# Mutations at the interface of a minibinder with a PemK/MazF family toxin

The target is a PemK/MazF family toxin from a type II toxin-antitoxin system of an unclassified Sphingomonas. The binding site combines its N-terminal segment with strands and loops toward its C-terminus. A 91-residue minibinder meets this site mainly through helices 2 and 3 and the loop between them.

Target sequence: MPLPYHPKPGTIVFCDYSTGFRPPEMIKRRLAVTISPKLKRRNDLVTVVPLSTTAPVPTESWHVEMPEDIPEPWGPGPRWAKCDMVATVGYARLNLPHSKHPVTGARRYHQIEIDPAQVDRLRRAVAAAIGLVIEA

Starting binder sequence: NDAEESLKKLRAIAKQIKEQARAEGLPLTVFEEAIEYLESQYEEDGAALSDREILEELLQVFKIFANQADEEDSKQLKAHIKIIERLLAAV

Here is the predicted structure of the unmutated complex.
Amino acid sequence: MPLPYHPKPGTIVFCDYSTGFRPPEMIKRRLAVTISPKLKRRNDLVTVVPLSTTAPVPTESWHVEMPEDIPEPWGPGPRWAKCDMVATVGYARLNLPHSKHPVTGARRYHQIEIDPAQVDRLRRAVAAAIGLVIEA
Amino acid sequence: NDAEESLKKLRAIAKQIKEQARAEGLPLTVFEEAIEYLESQYEEDGAALSDREILEELLQVFKIFANQADEEDSKQLKAHIKIIERLLAAV
């Protein structure tokens, strides 16, 4: 079932790329960052960029290194937003990041958000990926 | 099975919250979608949960939704949170 709201920009969600996407597009379930606001008369789609643990080599203007403090189960360590893989997806592809208690099965959901300055960096990296030059 | 039992409990608790929200004149649009989202989690990967555990999950999830939604949806969710808190206190 879809998320019941438009996640504010900078929200980290799980995004399911496994259906309808084809290599070299993203095809796995991945953490992703929402970067689009809720648009007038468009209340069922959001634009996301995927997060990867694989450092880009070389680093390009469409790559952004993310904070290391993404909580369990994903643990600390650098992540990279690969903004050239930007996609607009339906809320049905999105899920809150969560884990299960190994004994009881109770779900623990994670609220993970990045600050507005980082959202701006992701948006600028998307602009670079589509050939748009934005003044600083 | 455990998934079916917990889903029945979730639906019963959701019905209680809905009835109280209606008595208070609160909107239910976002609430109903939030319950549908949670039902899908239980259907995918259910476990035998108590009423207390289900209410704790509802509270956790609704708080996250309220923090991540726009102001209008967040206001609705915060009103539902107050109902969930009252029910949890009674368990």
């Amino acid at each position: 079932m879809p998320l019941p709201y438009h996640p504010k920009p900078g929200t980290i969600v799980f995004c399911d790329y496994s259906t309808g996407f084809r290599p070299p597009e993203m095809i796995k379930r991945r953490l992703a960052v929402t970067i689009s606001p809720k648009l007038k008369r468009r209340n069922d789609l959001v634009t996301v960029v995927p997060l990867s643990t694989t450092a880009p080599v070389p680093t390009e203007s469409w790559h952004v290194e993310m904070p290391e403090d993404i909580p369990e189960p994903w643990g600390p360590g650098p992540r990279w937003a690969k903004c050239d893989m930007v996609a607009t997806v339906g809320y049905a592809r999105l899920n809150l990041p969560h884990s299960k208690h190994p004994v009881t099965g109770a779900r623990r959901y994670h609220q993970i958000e990045i600050d507005p300055a980082q959202v701006d960096r992701l948006r600028r990296a998307v602009a670079a990926a589509i050939g748009l030059v934005i003044e600083a | 099975n455990d998934a079916e039992e917990s889903l029945k409990k979730l639906r019963a608790i959701a019905k209680q919250i809905k009835e109280q929200a209606r008595a208070e004149g609160l909107p239910l649009t976002v609430f109903e979608e939030a319950i549908e989202y949670l039902e899908s989690q239980y259907e995918e990967d259910g476990a035998a949960l108590s009423d207390r555990e289900i209410l704790e999950e509802l509270l956790q999830v609704f708080k996250i939704f309220a923090n991540q939604a726009d102001e209008e949806d967040s206001k609705q969710l915060k009103a539902h949170i107050k109902i969930i808190e009252r029910l949890l206190a009674a368990v």

All structures and binding outcomes here come from computation, not experiment. Each variant is compared with the parent sequence, the best design up to that point.

## Tyrosine in place of Phe65

Binder Phe65, in helix 3, packs against target Pro4, Tyr5 and Leu96. Tyrosine here is predicted to impair binding. It hydrogen-bonds to the Pro4 backbone but loses Leu96, and binder Glu33, Gln60 and Asn67 also lose packing. The enlarged ring may crowd the interface.

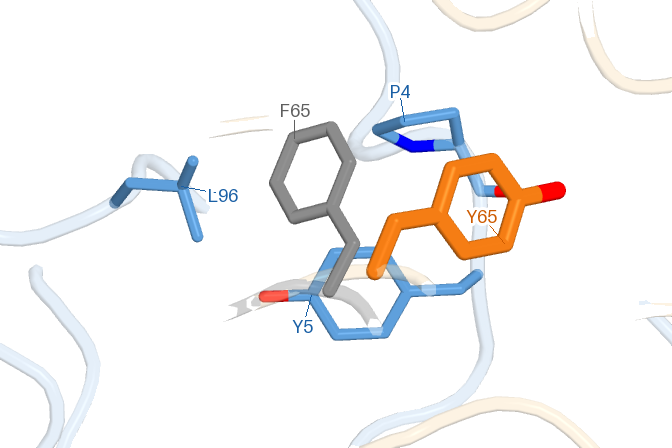
Tyrosine (orange) in place of binder Phe65 (gray), with target Pro4, Tyr5 and Leu96 (blue). Only one of the repeated predictions is pictured each time, with dashes for its possible hydrogen bonds; only those that persist from model to model count as bonds in the text.

## Lysine in place of Glu33

Binder Glu33, in helix 2, rests on target Pro4. With lysine, predicted binding is improved, and this variant becomes the parent sequence. Lysine keeps the contact and binder Ala34 also reaches Pro4, although binder Gln60 loses a hydrogen bond. No salt bridge appears, so any role for the reversed charge is uncertain.

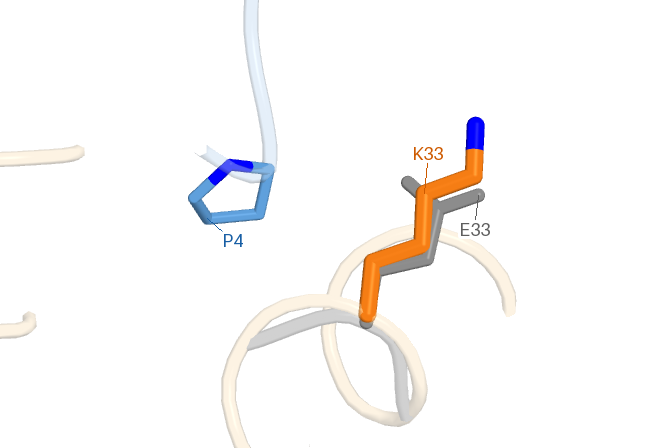
Lysine in place of binder Glu33, with target Pro4.

## Glutamate in place of Gln68

Binder Gln68, in helix 3, hydrogen-bonds to target Tyr5 and Glu113, packs on Tyr5 and Thr11, and shares a backbone hydrogen bond with Lys8. Glutamate is computed to be unfavorable. It trades these bonds for others to target Thr11 and Gln111. Unlike an amide, its carboxylate cannot donate a hydrogen bond, and it probably repels nearby Glu113.

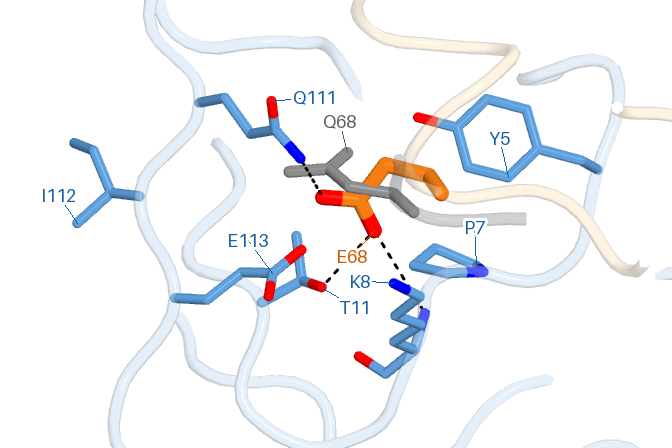
Glutamate in place of binder Gln68, with target residues including Tyr5, Thr11, Gln111 and Glu113.

## Arginine in place of Glu36

Binder Glu36, in helix 2, lies against target Met1. Arginine leaves predicted binding essentially unchanged, and the parent sequence stands. The same contact persists, suggesting that charge matters little here.

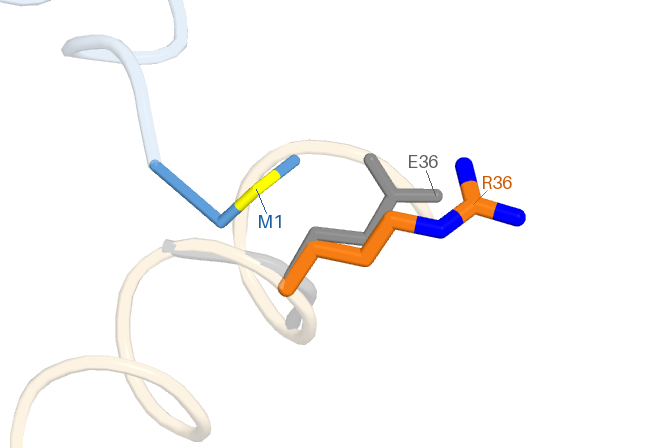
Arginine in place of binder Glu36, with target Met1.

## Serine in place of Ala47

Ala47, in the binder's connecting loop, touches target Gly105. With serine, predicted affinity is about the same, and the mutation is not kept. The hydroxyl adds a hydrogen bond to target Lys100, which may be worth little more than bonding to water.

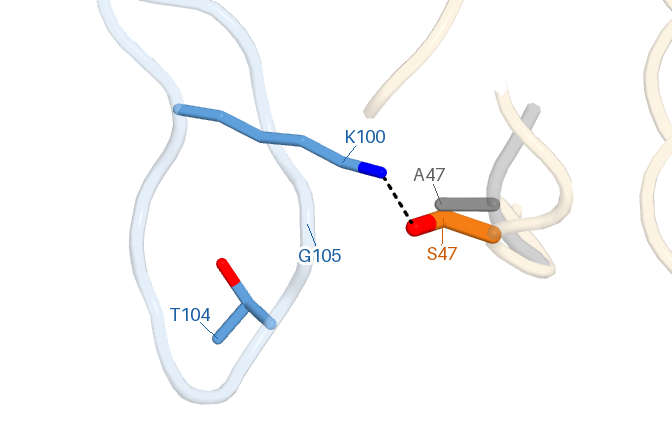
Serine in place of binder Ala47, with target Lys100, Thr104 and Gly105.

## Glutamate in place of Tyr37

Binder Tyr37, in helix 2, packs against target Leu3, Pro4 and Asn95 and hydrogen-bonds to Asn95 and the Leu96 backbone. Glutamate is predicted to destabilize the complex greatly. It reaches only target Met1 and Pro2, while binder Glu36 and Ser40 lose Met1. The tyrosine's pairing of a broad ring with a hydrogen-bonding tip probably anchors this helix.

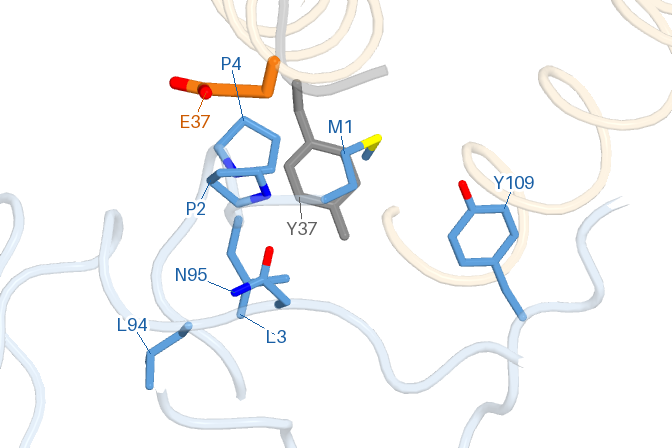
Glutamate in place of binder Tyr37, with target residues including Met1, Pro2, Leu3, Pro4 and Asn95.

## Glutamate in place of Asp45

Binder loop residue Asp45 forms a salt bridge with target Lys100, and its backbone hydrogen-bonds to target Arg107. Glutamate is computed to be neutral and is not retained. The salt bridge gives way to hydrogen bonds with target His98 and Lys100, the latter through the binder backbone, apparently an even exchange.

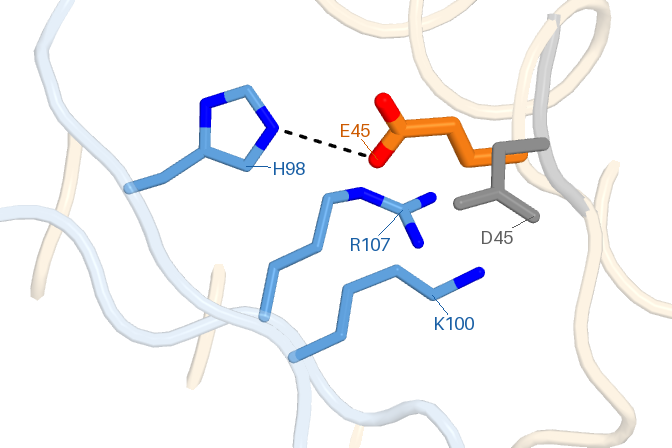
Glutamate in place of binder Asp45, with target His98, Lys100 and Arg107.

## Isoleucine in place of Ala47

This variant puts isoleucine at binder Ala47, which contacts target Gly105. Predicted binding barely changes, so alanine stays. The larger side chain still packs only on Gly105, and binder Gln41 loses its backbone bond to target Arg107. There seems to be no pocket to reward extra bulk.

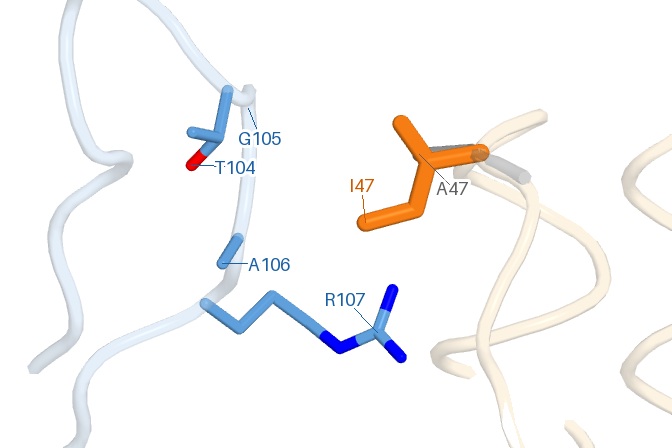
Isoleucine in place of binder Ala47, with target Thr104, Gly105, Ala106 and Arg107.

## Serine in place of Phe65

Serine removes the ring of binder Phe65 from target Pro4, Tyr5 and Leu96. The mutation is predicted to stabilize the complex and joins Lys33 in the parent sequence. Serine touches only Tyr5, while binder Gln60 regains its hydrogen bond to the target Arg107 backbone. Given the tyrosine result, a smaller residue may let helix 3 settle more easily.

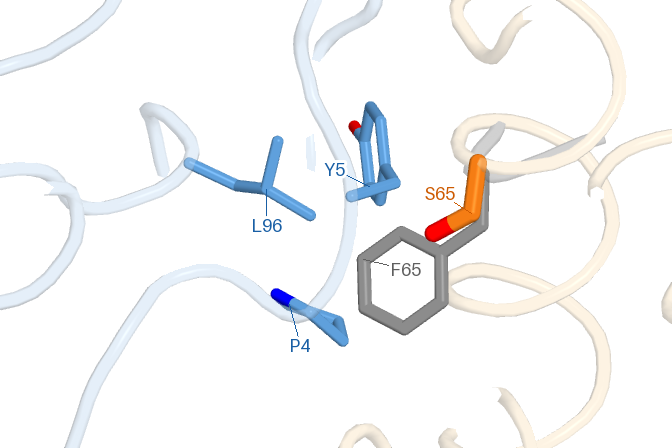
Serine in place of binder Phe65, with target Pro4, Tyr5 and Leu96.

## Methionine in place of Glu36

Methionine offers a nonpolar alternative to binder Glu36 beside target Met1. Predicted affinity stays level, and the variant is set aside. Met1 remains the only partner, and a chain terminus may be too exposed to reward hydrophobicity.

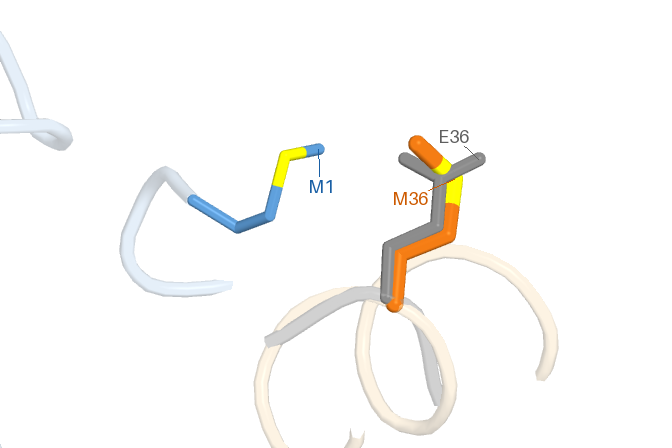
Methionine in place of binder Glu36, with target Met1.

## Asparagine in place of Gln68

Asparagine shortens binder Gln68, whose amide links target Tyr5 and Glu113, by one methylene. Predicted binding is sharply reduced. The residue still packs on Tyr5 and bonds to the target Lys8 backbone, but loses the Tyr5 and Glu113 hydrogen bonds and the Thr11 contact. Binder Asn67 picks up Glu113 without making up the loss. The amide apparently needs glutamine's reach.

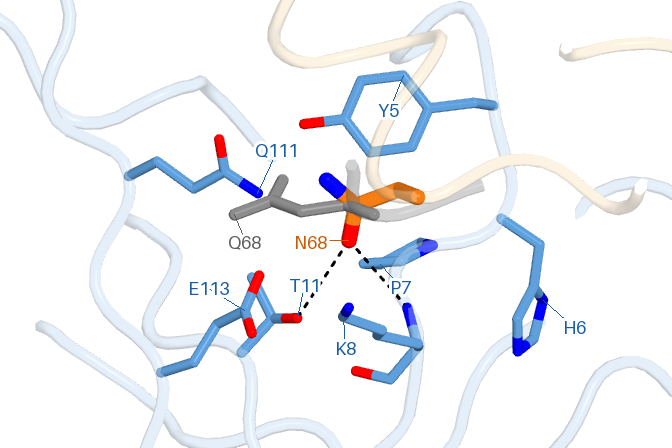
Asparagine in place of binder Gln68, with target residues including Tyr5, Lys8, Thr11 and Glu113.

## Proline in place of Val61

Binder Val61, in helix 3, packs against target Tyr109. With proline, predicted affinity is lower. Proline keeps Tyr109 and adds target Met1, but binder Lys33 and Ala34 leave target Pro4. Lacking a backbone NH, proline probably distorts the helix and shifts its neighbor.

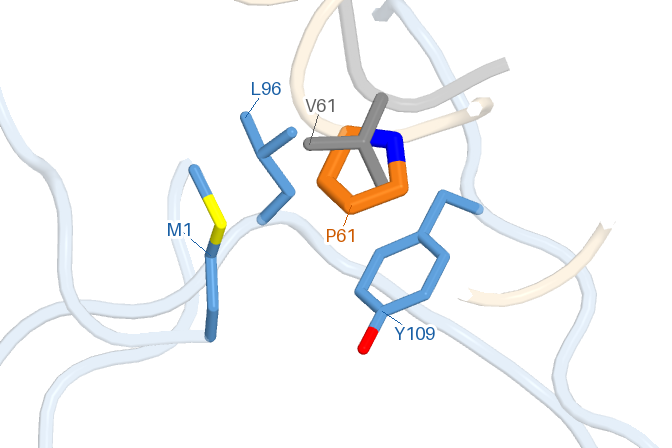
Proline in place of binder Val61, with target Met1, Leu96 and Tyr109.

## Phenylalanine in place of Gln68

Phenylalanine replaces the amide of binder Gln68, which bonds to target Tyr5 and Glu113. The mutation is computed to be strongly unfavorable. The ring packs on target Tyr5, Pro7 and Thr11, but all of the position's hydrogen bonds disappear. Nonpolar contact seems a poor substitute for them.

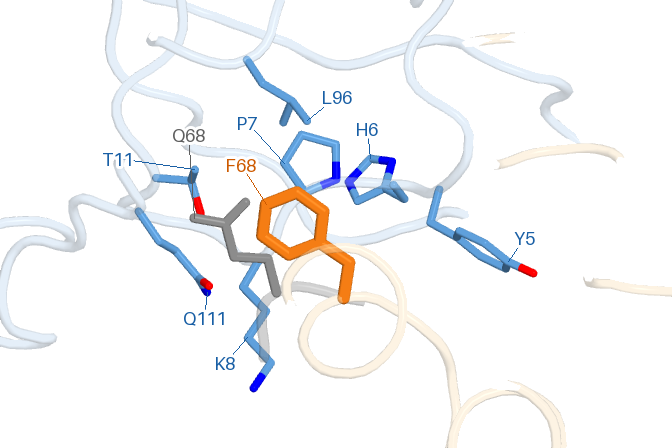
Phenylalanine in place of binder Gln68, with target residues including Tyr5, Pro7 and Thr11.

## Tryptophan in place of Gln68

Tryptophan puts a larger ring at binder Gln68, the partner of target Tyr5, Lys8, Thr11 and Glu113. It is predicted to impair binding. The indole spreads over target Tyr5 through Lys8, Thr11 and Leu96 without forming hydrogen bonds. This wider packing may explain why it costs less than phenylalanine.

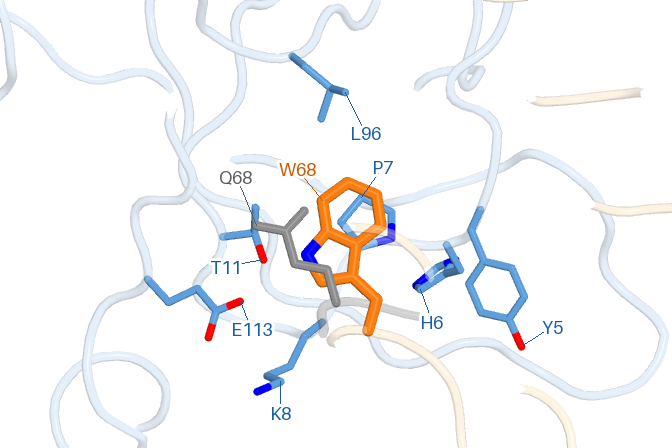
Tryptophan in place of binder Gln68, with target residues including Tyr5, His6, Pro7, Lys8, Thr11 and Leu96.

## Valine in place of Ala48

Binder loop residue Ala48 only grazes target Thr104. With valine, predicted binding is unchanged, and the parent sequence is kept. Binder Asp45 gains a salt bridge to target Arg107, but valine itself appears too peripheral to contribute.

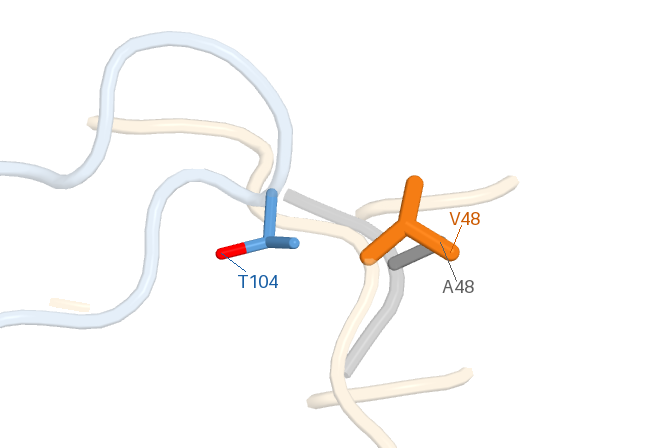
Valine in place of binder Ala48, with target Thr104.

## Tyrosine in place of Glu36

Tyrosine brings a ring to binder Glu36, which contacts target Met1. It has little effect on predicted affinity and is not adopted. The ring moves to target Pro2, while binder Tyr37 exchanges target Leu3 for Met1. These N-terminal contacts seem largely interchangeable.

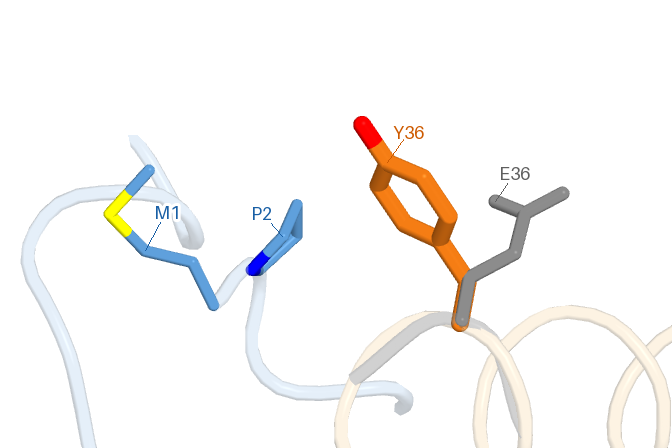
Tyrosine in place of binder Glu36, with target Met1 and Pro2.

## Isoleucine in place of Lys33

Binder Lys33 packs on target Pro4. With isoleucine, predicted binding is reduced. The Pro4 contact remains, so contacts do not explain the result. Lysine's flexibility together with its positive charge may suit this spot better than either isoleucine or glutamate does.

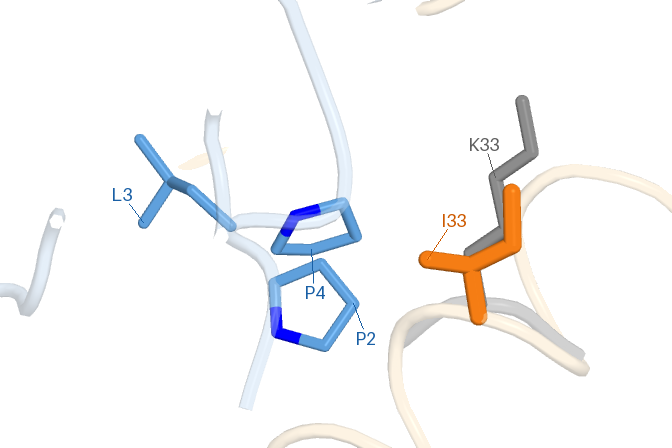
Isoleucine in place of binder Lys33, with target Pro2, Leu3 and Pro4.

## Leucine in place of Gln41

Binder Gln41, in helix 2, hydrogen-bonds to target Asn95 and, through its backbone, to target Arg107. Leucine is predicted to improve binding and is carried forward. It gives up Asn95, keeps the backbone bond and packs against Arg107, while binder Asp45 loses its own backbone bond there. Covering the aliphatic part of the arginine probably outweighs these losses.

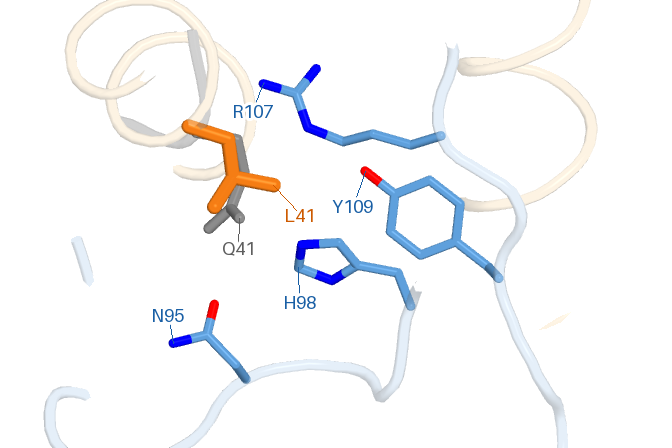
Leucine in place of binder Gln41, with target Asn95, His98, Arg107 and Tyr109.

## The resulting design

The best design has lysine in place of Glu33, leucine in place of Gln41 and serine in place of Phe65. Its predicted affinity is much higher than that of the starting binder, and its interface is modelled with confidence.

Final binder sequence: NDAEESLKKLRAIAKQIKEQARAEGLPLTVFEKAIEYLESLYEEDGAALSDREILEELLQVFKISANQADEEDSKQLKAHIKIIERLLAAV

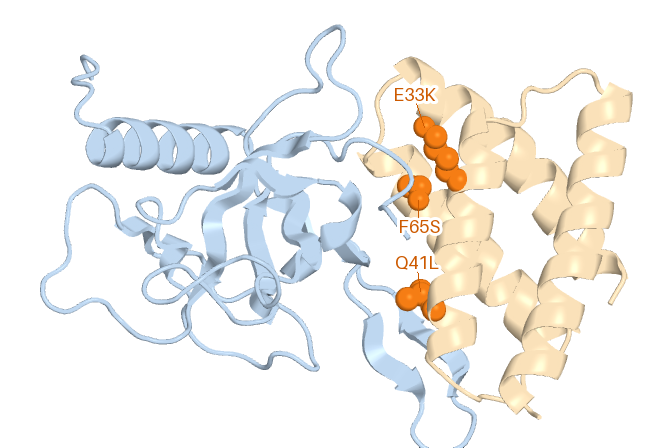
The final complex, with the target in pale blue, the binder in pale orange and the mutated side chains as orange spheres.

## What the predictions favor against this target

The interface depends most clearly on binder Tyr37, which packs and hydrogen-bonds around target Pro4, Asn95 and Leu96, and on binder Gln68, whose amide reaches target Tyr5 and Glu113. The predictions also favor leucine at binder position 41 against target Arg107, a small serine at 65 beside target Tyr5, and lysine at 33 over target Pro4. Binder Glu57, Gln60 and Ile64 engage the target stretch from Arg107 to Gln111, but their importance is untested. Binder positions 36, 45, 47 and 48 tolerate the changes tried without predicted gain.

The predictions argue against glutamate at binder position 37, a shorter, acidic or aromatic residue at 68, an aromatic ring at 65, isoleucine at 33 and proline at 61. Well-placed polar groups and a comfortable fit appear to matter more than added contact.